# Side-chain swaps in a nanobody against a vertebrate NAD(P)-binding domain-containing protein

Target sequence: MKIALLGATGQTGQYLVKQALEQGHTVTAIVRNPEKLTVHHDNLKVVKADIFSANSLKTHFKDQDVVMSCLGFPASFFSVVTGYTMSMAAVIGAMREARVNRVITMTSWYTEPNSGTQSSYLIRFLLLPMIRSVLNNMYEMESFLQETQDINWTVVRPPGLKNLPATAQEFLTHEGYFVPDSSGQPARSAVGRGDVARFMLSLLNNNAWVKQGVAITTK

Starting nanobody, numbered sequentially along the chain: QVQLQESGGGLVQAGGSLRLSCTYSGQTSSIAAVGWFRQAPGKERETVATIILAIGSTQYADAVKGRFTISRDNAKDTVYLEMNSLKPEDTAVYYCASVTLDASGRYEINWGQGTQVTVSS

The two are predicted to dock like this:
């Protein structure tokens, strides 16, 4: 398939580029800083674009089968985060003009404000307050997608990330904002970035999560 | 990757003092927060104290307020827990944990191995 990828220079995005190329896909990596992407491949095209401009993105979305985004934006205590909503608005606008109708993007466990109440004390009282600005903007982006009827979107929600390559482990999936175990408590609350990329690529052959968010982890 | 090592635990009499150290190594520039947690036998692990490294903001469990102080030494990549006026109910394994944030707003949680604190009456 022909993949337009945002966030290719990020840690998850680098796994996704490598795995997509190994699977025989063509990748157009849309990046702010092309020099940061060290992978070289005949099926990889690296282009510079403004991720907040639909006009900048649309030329690179032409003739693509799918848009994938691993974009992330830093947390801040002193300012709001807006990058998730601003970039997705640009992406959706560009997709409409280029007539591409499939997007796969990633947010996080706990984006819905009350979804963390079943988690550990570390999560509830240290982590979630610290990253609330990121989670809020992710949730706003998800809400924007929920209202988007003409695009086949999927939001992948991983837990905490470790910088590990893909495994053969089975995924656990849930339609909510974390993956519960049999007692309703969060299941394995960390996943490798390579496995997030593996899951996102698996969605190219699977329509189960079209117009849905899906929380993931591995067994 | 971040590794955490606790030290400074031991046996102390009630009313005594002890200082725990959590030294972190690896990719330490991305550590955003460190916390101390404890687990007594037969109980769930609970928060003791936390510090957000960028702003120095601290929080304490009610049971330790006024007795425990969390602090940092950026030069030594170390967070301390100074424990004063110790009580037998402070007996537990004490763990440090870090929250790492990357430039993409993604997080990783890492735990230390724990250090035993025993307060005798």
């Amino acid at each position: 398939m022909k993949i337009a990828l945002l966030g290719a220079t990020g840690q998850t995005g680098q796994y996704l580029v490598k795995q997509a190329l190994e699977q025989g896909h063509t990748v157009t990596a849309i990046v702010r800083n092309p020099e940061k992407l060290t992978v070289h491949h005949d099926n990889l095209k690296v282009v510079k674009a403004d991720i907040f401009s639909a006009n900048s993105l649309k030329t690179h979305f032409k003739d693509q089968d799918v848009v994938m985004s691993c974009l992330g934006f830093p947390a801040s205590f002193f300012s709001v985060v807006t990058g998730y909503t601003m970039s997705m608005a640009a992406v959706i606008g560009a997709m409409r003009e280029a007539r591409v109708n499939r997007v796969i993007t990633m947010t996080s466990w706990y984006t819905e404000p009350n979804s963390g109440t079943q988690s550990s004390y570390l999560i509830r009282f240290l982590l979630l307050p610290m990253i609330r600005s990121v989670l809020n903007n992710m949730y706003e982006m998800e809400s924007f997608l929920q209202e988007t009827q003409d695009i086949n979107w999927t939001v992948v929600r991983p837990p905490g990330l470790k910088n590990l390559p893909a495994t053969a482990q089975e995924f656990l999936t849930h339609e909510g904002y974390f993956v519960p175990d049999s007692s309703g408590q969060p299941a394995r609350s960390a996943v490798g970035r390579g496995d997030v990329a593996r899951f996102m690529l698996s969605l190219l052959n699977n329509n189960a999560w079209v117009k849905q968010g899906v929380a993931i982890t591995t067994k | 990757q971040v590794q955490l090592q606790e030290s400074g635990g031991g046996l102390v009499q009630a009313g005594g003092s002890l200082r725990l150290s959590c030294t972190y190594s690896g990719q330490t520039s991305s550590i955003a927060a460190v916390g101390w947690f404890r687990q007594a036998p037969g109980k769930e692990r609970e928060t003791v104290a936390t510090i957000i490294l960028a702003i120095g903001s601290t929080q304490y469990a009610d049971a330790v307020k006024g007795r425990f102080t969390i602090s940092r030494d950026n030069a030594k990549d170390t967070v301390y827990l100074e424990m004063n006026s110790l009580k037998p109910e402070d007996t537990a394994v004490y763990y440090c944990a870090s929250v790492t944030l990357d430039a993409s707003g993604r997080y990783e949680i890492n735990w230390g191995q724990g250090t035993q604190v025993t307060v005798s009456s």

All structures and binding outcomes here are computed predictions, not laboratory measurements.

## 1. L101->Y

The L101->Y mutant is probably a far weaker binder than the starting design. Leucine at this CDR3 position rests against target M130 and I131, whereas the mutant has no reliable bound structure. Tyrosine may be too bulky or too polar for this hydrophobic spot.

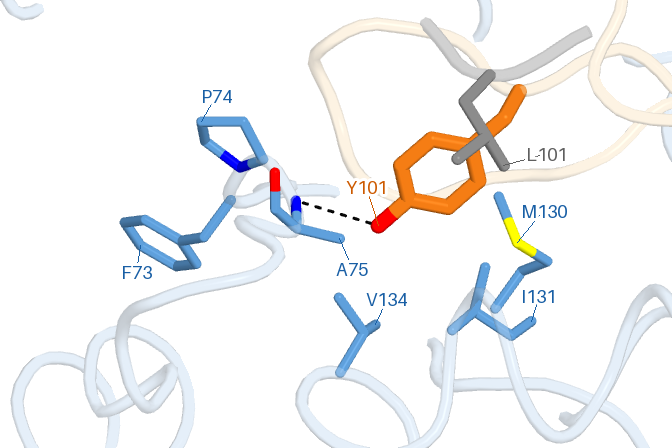
L101->Y near target M130, I131 and V134, with the old side chain gray, the new one orange and target residues blue. Here and below, any dashes link polar atoms that lie close in one sampled model; a bond that most other predictions lack is treated as absent in the text.

## 2. D102->N and R106->E

If D102->N and R106->E are made, binding is probably severely compromised. In CDR3, D102 forms a salt bridge with target R193, while R106 hydrogen-bonds to the backbone of target M106 and T107 and lies against M106 and L161. The mutant cannot be placed with confidence. Neutralizing one charge and reversing the other could each be responsible.

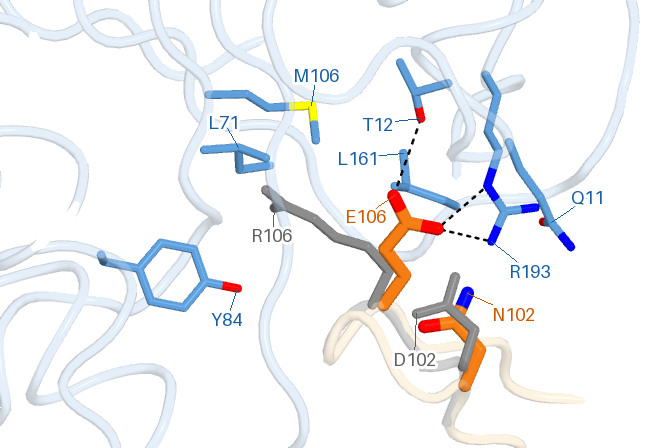
D102->N and R106->E with target M106, L161 and R193.

## 3. S104->A

The predicted effect of S104->A on binding is favorable. Like serine, alanine at this CDR3 position touches target G72, and its backbone hydrogen-bonds to the F73 backbone and to Y84. The unchanged contacts do not explain the gain, although the hydroxyl appears dispensable. This mutant becomes the best design so far.

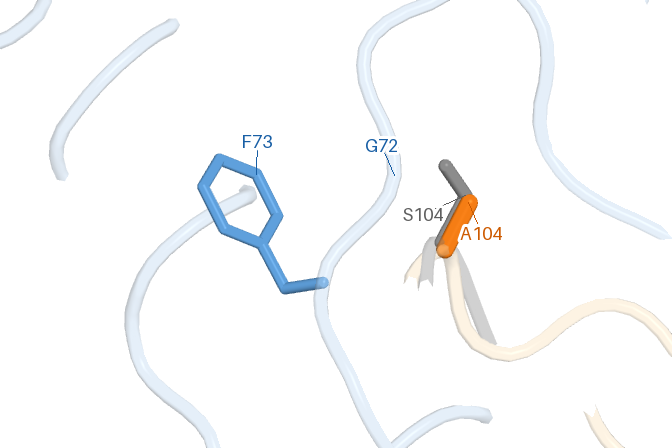
S104->A beside target G72 and F73.

## 4. G105->Y and Y107->D

Introducing G105->Y and Y107->D sharply lowers predicted affinity. In CDR3, G105 makes a backbone hydrogen bond with target F73. Binder Y107 packs against target L127, I131, P159 and G160 and hydrogen-bonds to the backbone of G160 and L161. No dependable complex emerges for the mutant. Putting a charge in place of that ring is plausibly costly, but the swaps cannot be judged separately.

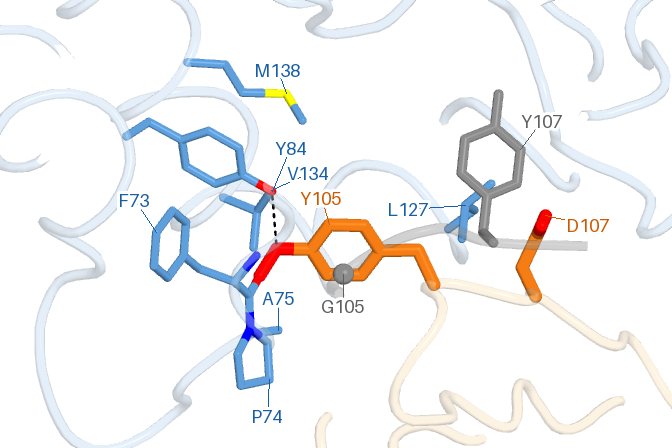
G105->Y and Y107->D with target F73, Y84, L127 and V134.

## 5. D102->V and G105->A

With D102->V and G105->A, the binder is expected to hold the target much less firmly. Valine cannot keep the salt bridge to target R193, and alanine adds a methyl group where the loop's backbone meets target F73. The mutant's placement is uncertain, and either swap may contribute.

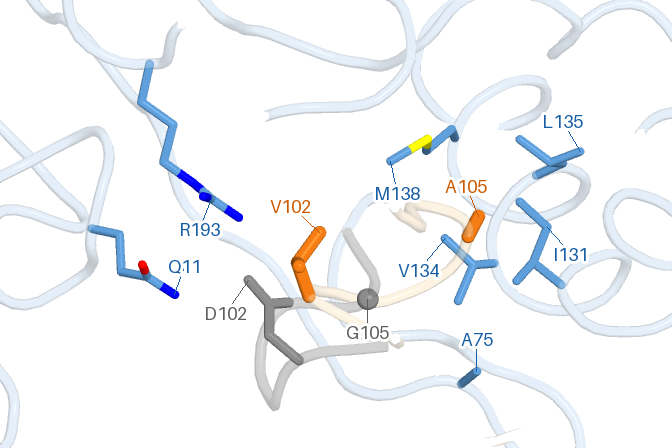
D102->V and G105->A, overlaid on the earlier design's pose, with target A75, V134 and R193.

## 6. R106->H

Against the best design so far, the R106->H mutant is probably much the weaker binder. Arginine lies along target M106 and L161 and hydrogen-bonds to the T107 backbone, while the mutant yields no trustworthy complex. Histidine is shorter and mostly uncharged, so it may fail to reach that backbone.

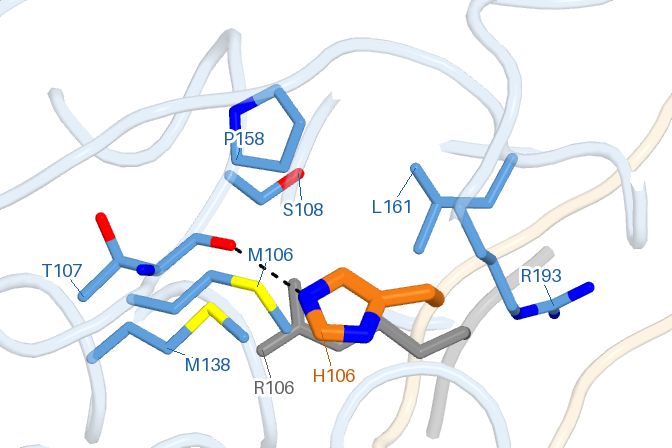
R106->H among target M106, T107, P158 and L161.

## 7. A104->G and E108->P

Making A104->G and E108->P probably impairs binding badly. A104 sits against target G72, and E108, also in CDR3, packs and forms a salt bridge with target K162. The mutant has no well-defined binding mode. Glycine loosens a backbone, while proline constrains it and here removes a charge, so either could unsettle the loop.

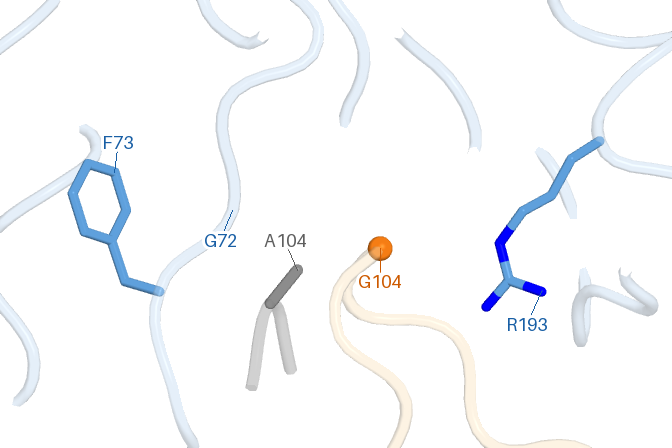
A104->G, overlaid on the earlier design's pose, with target G72, F73 and R193.

## 8. I52->F and D102->T

For I52->F with D102->T, the prediction is strongly unfavorable. I52 in CDR2 touches target F77, and D102 pairs with target R193. The mutant's position on the target is unresolved. Threonine gives up the charge pairing, which could suffice to explain the loss, so little can be concluded about phenylalanine at 52.

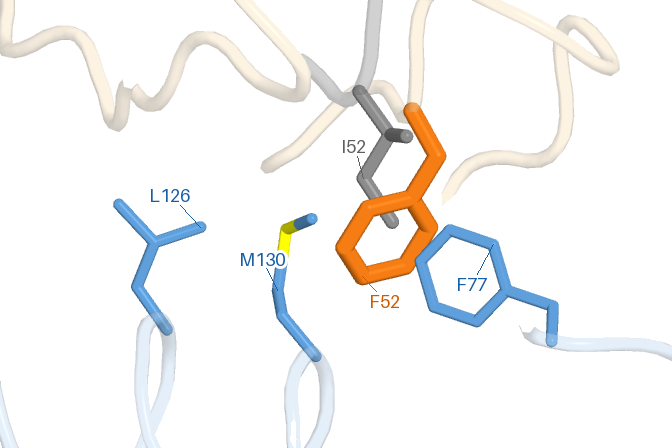
I52->F near target F77, L126 and M130.

## 9. L101->W

Introducing L101->W greatly reduces predicted affinity. Leucine's fit against target M130 and I131 gives way to an unreliable complex. Since tyrosine also fares poorly here, the simplest inference is that this position lacks room for a large aromatic ring.

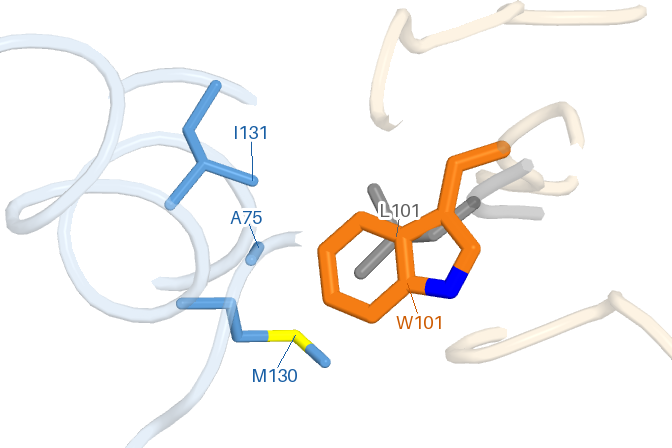
L101->W beside target A75, M130 and I131.

## 10. L101->I and Y107->D

With L101->I and Y107->D, the modelled hold on the target is far looser. Isoleucine keeps the hydrophobic character next to target M130 and I131, but aspartate removes the ring that spans target L127, I131, P159 and G160. No convincing bound structure results. Y107->D is the likelier cause, being shared with mutant 4, though it is never tested alone.

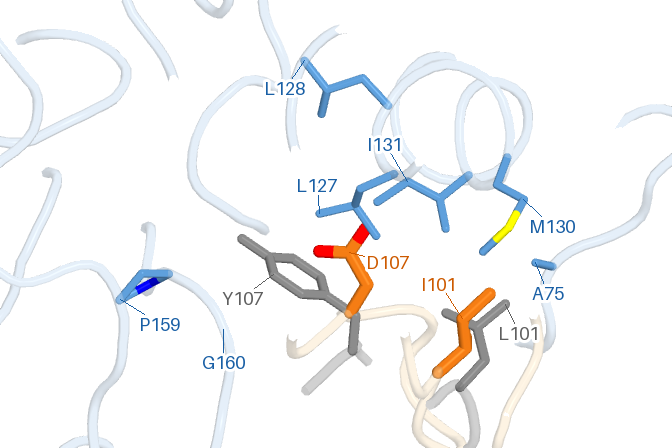
L101->I and Y107->D, overlaid on the earlier design's pose, with target L127, M130, I131 and P159.

## 11. I109->N

The I109->N mutant probably binds far more weakly than the best design so far. I109 in CDR3 packs against L122 on a target helix, and the mutant cannot be positioned reliably. Asparagine is similar in size but polar, which suggests that this contact needs a hydrocarbon side chain.

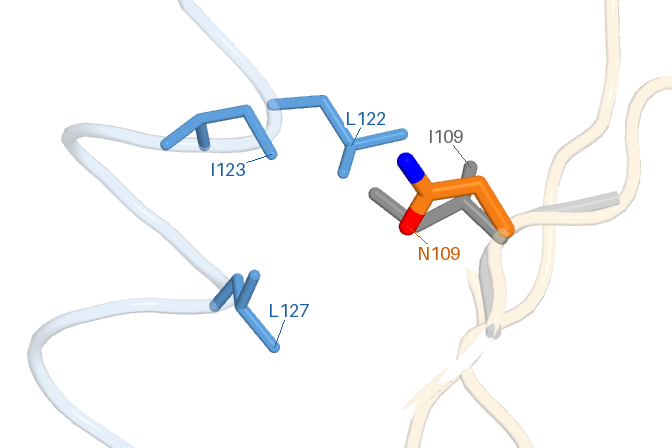
I109->N, overlaid on the earlier design's pose, with target L122, I123 and L127.

## 12. D102->L

If D102->L is made, binding is likely to suffer greatly. Leucine resembles aspartate in shape but cannot form the salt bridge with target R193, and the mutant lacks a credible complex. This lone swap supports the idea that the charge matters, consistent with the mutants carrying asparagine, valine or threonine here.

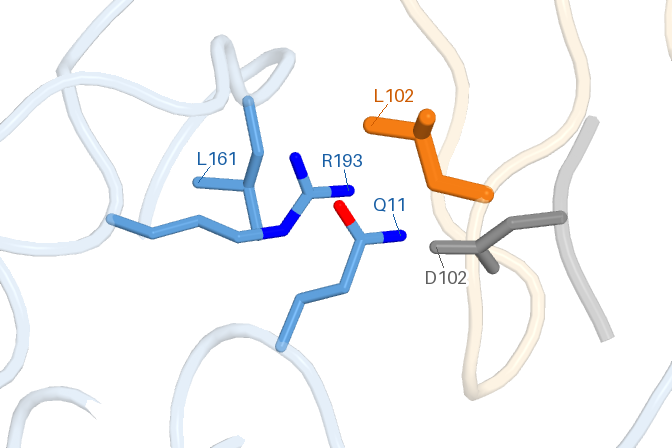
D102->L, overlaid on the earlier design's pose, with target Q11, L161 and R193.

## 13. A54->L and V99->I

The computed effect of A54->L with V99->I is favorable. In CDR3, valine touches target L126 and M130, and isoleucine keeps both while also reaching L122 and L127. Position 54 in CDR2 makes no lasting contact as either residue, and binder E46 loses its contact with target Y121. Fuller hydrophobic packing at 99 is a plausible explanation, although neither swap is isolated. Both are carried into the new best design so far.

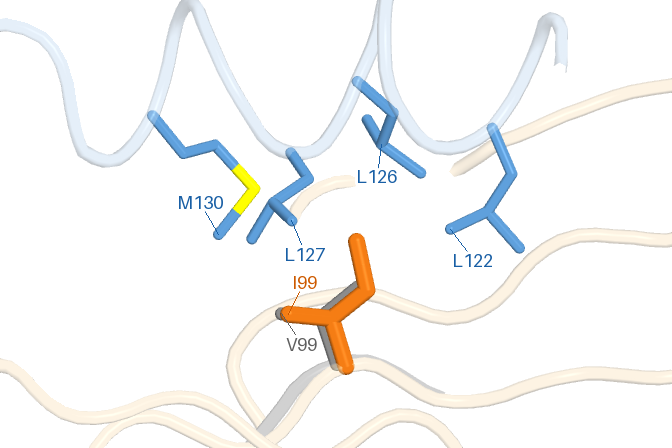
V99->I against target L122, L126, L127 and M130.

## 14. A103->D and G105->F

Introducing A103->D and G105->F raises predicted affinity. In CDR3, A103 only grazes target G72, F73 and P74, whereas D103 makes a backbone hydrogen bond with A75. G105 offers only a backbone bond to target F73, while F105 packs against A75, S76, F77, I131 and V134.

Other contacts shift too. Binder A32 now meets target M130 and binder L54 meets F77, while L101 leaves M130 and A104 loses its hydrogen bonds to F73 and Y84. The new packing may outweigh these losses, though credit belongs to the pair. Position 105 can evidently take a ring, so the earlier losses with tyrosine and alanine may reflect their partner swaps. This mutant is now the best design so far.

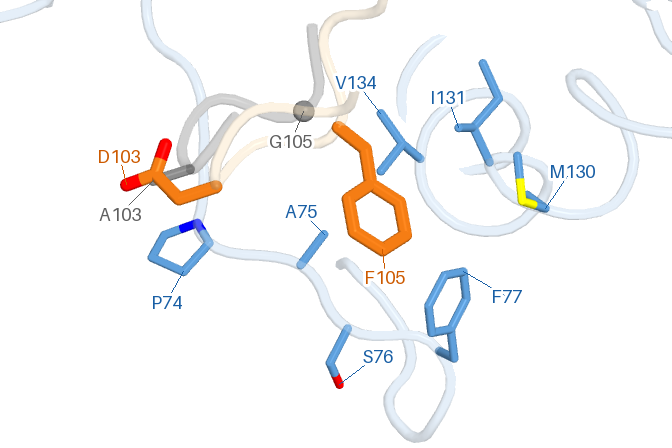
A103->D and G105->F with target A75, S76, F77, I131 and V134.

## 15. L54->K and R106->H

With L54->K and R106->H, the binder is predicted to grip the target much less firmly. Lysine gives up leucine's contact with target F77. Histidine touches target M106 and L161 but lacks arginine's hydrogen bond to the T107 backbone. Binder D103 also loses its bond to target A75, and F105 slips from S76 and F77. R106->H is damaging alone in mutant 6, so lysine need not be to blame.

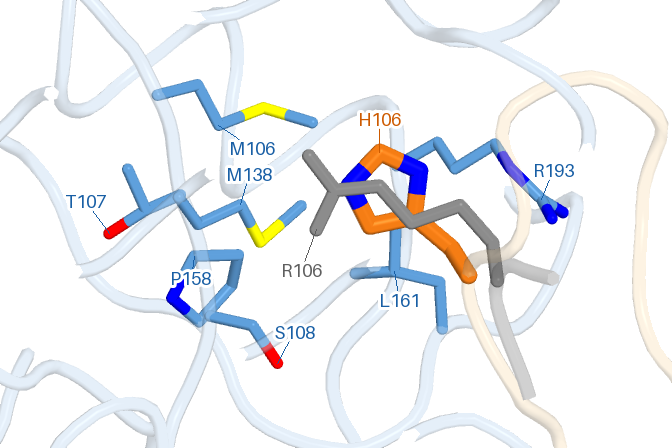
R106->H with target M106, T107, S108 and L161.

## 16. D103->G and F105->L

Compared with the best design so far, the mutant with D103->G and F105->L is probably a far poorer binder. D103 bonds to the target A75 backbone and F105 lies between the target's A75–F77 loop and I131 and V134, but the mutant has no dependable placement. Glycine may make CDR3 too flexible, or leucine may fill the space less well.

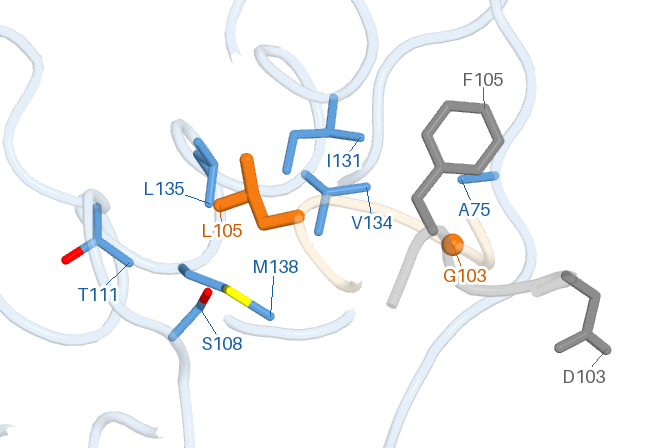
D103->G and F105->L, overlaid on the earlier design's pose, with target A75, I131, V134 and M138.

## 17. T50->F

Making T50->F probably weakens binding considerably. Threonine in CDR2 touches target L126, and phenylalanine keeps that contact and adds Y121. However, binder A32, A33 and I99 all lose contact with target M130. The larger ring seems to shift the binder against the helix, costing more than it gains.

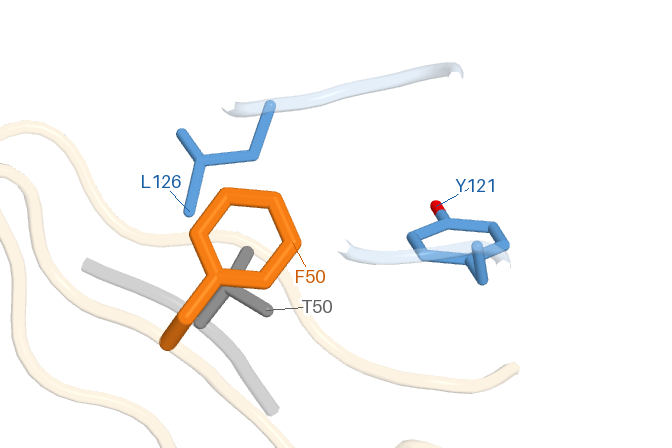
T50->F beside target Y121 and L126.

## 18. A104->W and I109->W

The predicted effect of A104->W with I109->W is strongly unfavorable. A104 fits against target G72, and I109 against L122 and I123. The mutant gives no reliable bound structure. Tryptophan could crowd either site, and the pair does not reveal which.

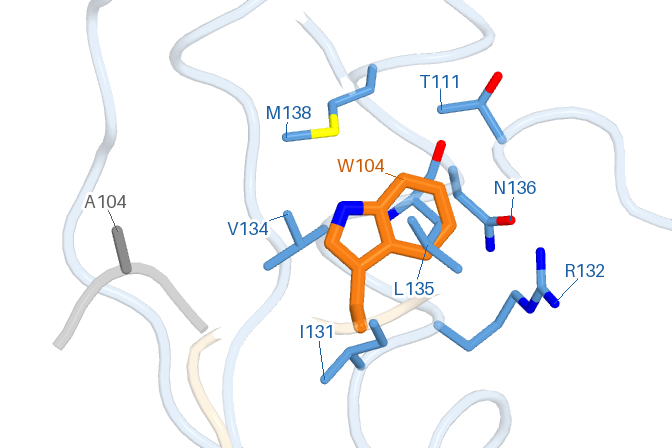
A104->W, overlaid on the earlier design's pose, with target T111, I131, V134 and M138.

## The final design and what the target favors

Mutant 14 is the best overall, carrying A54->L, V99->I, A103->D, S104->A and G105->F. Its interface is modelled with confidence, and it is predicted to bind far better than the starting nanobody.

Final sequence: QVQLQESGGGLVQAGGSLRLSCTYSGQTSSIAAVGWFRQAPGKERETVATIILLIGSTQYADAVKGRFTISRDNAKDTVYLEMNSLKPEDTAVYYCASITLDDAFRYEINWGQGTQVTVSS

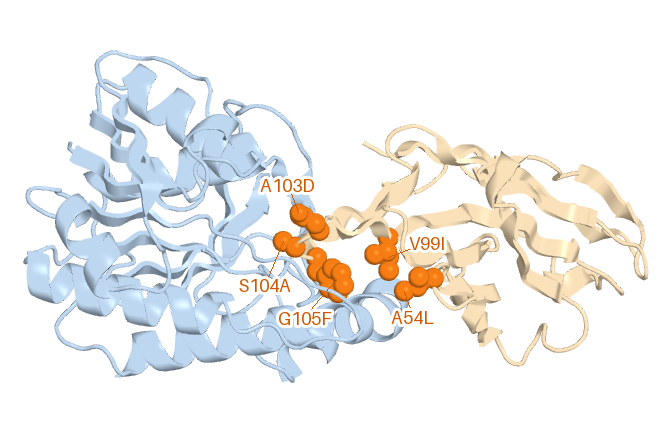
The whole final complex, with the target pale blue, the binder pale orange and side chains that differ from the start as orange spheres.

The predictions favor hydrophobic side chains of well-matched size along the target's helical surface from L122 to V134. CDR3 supplies most of them: isoleucine at 99 and 109, leucine at 101, phenylalanine at 105 and tyrosine at 107. Small residues suit binder position 50, facing target L126, and position 104, where alanine is preferred to serine beside target G72.

Polar contacts complete the modelled interface. Binder D102 pairs with target R193, R106 reaches the T107 backbone, D103 bonds to the A75 backbone, and E108 pairs with K162. The evidence is firmest for D102 and R106, since the preferred residues at 99, 103, 105, 107 and 108 are tested only in paired swaps.

The predictions argue against losing the negative charge at 102, replacing arginine at 106, putting polar residues at 109 or aspartate at 107, and placing large rings at 50 or 101. Added bulk appears to help only where the target has room for it.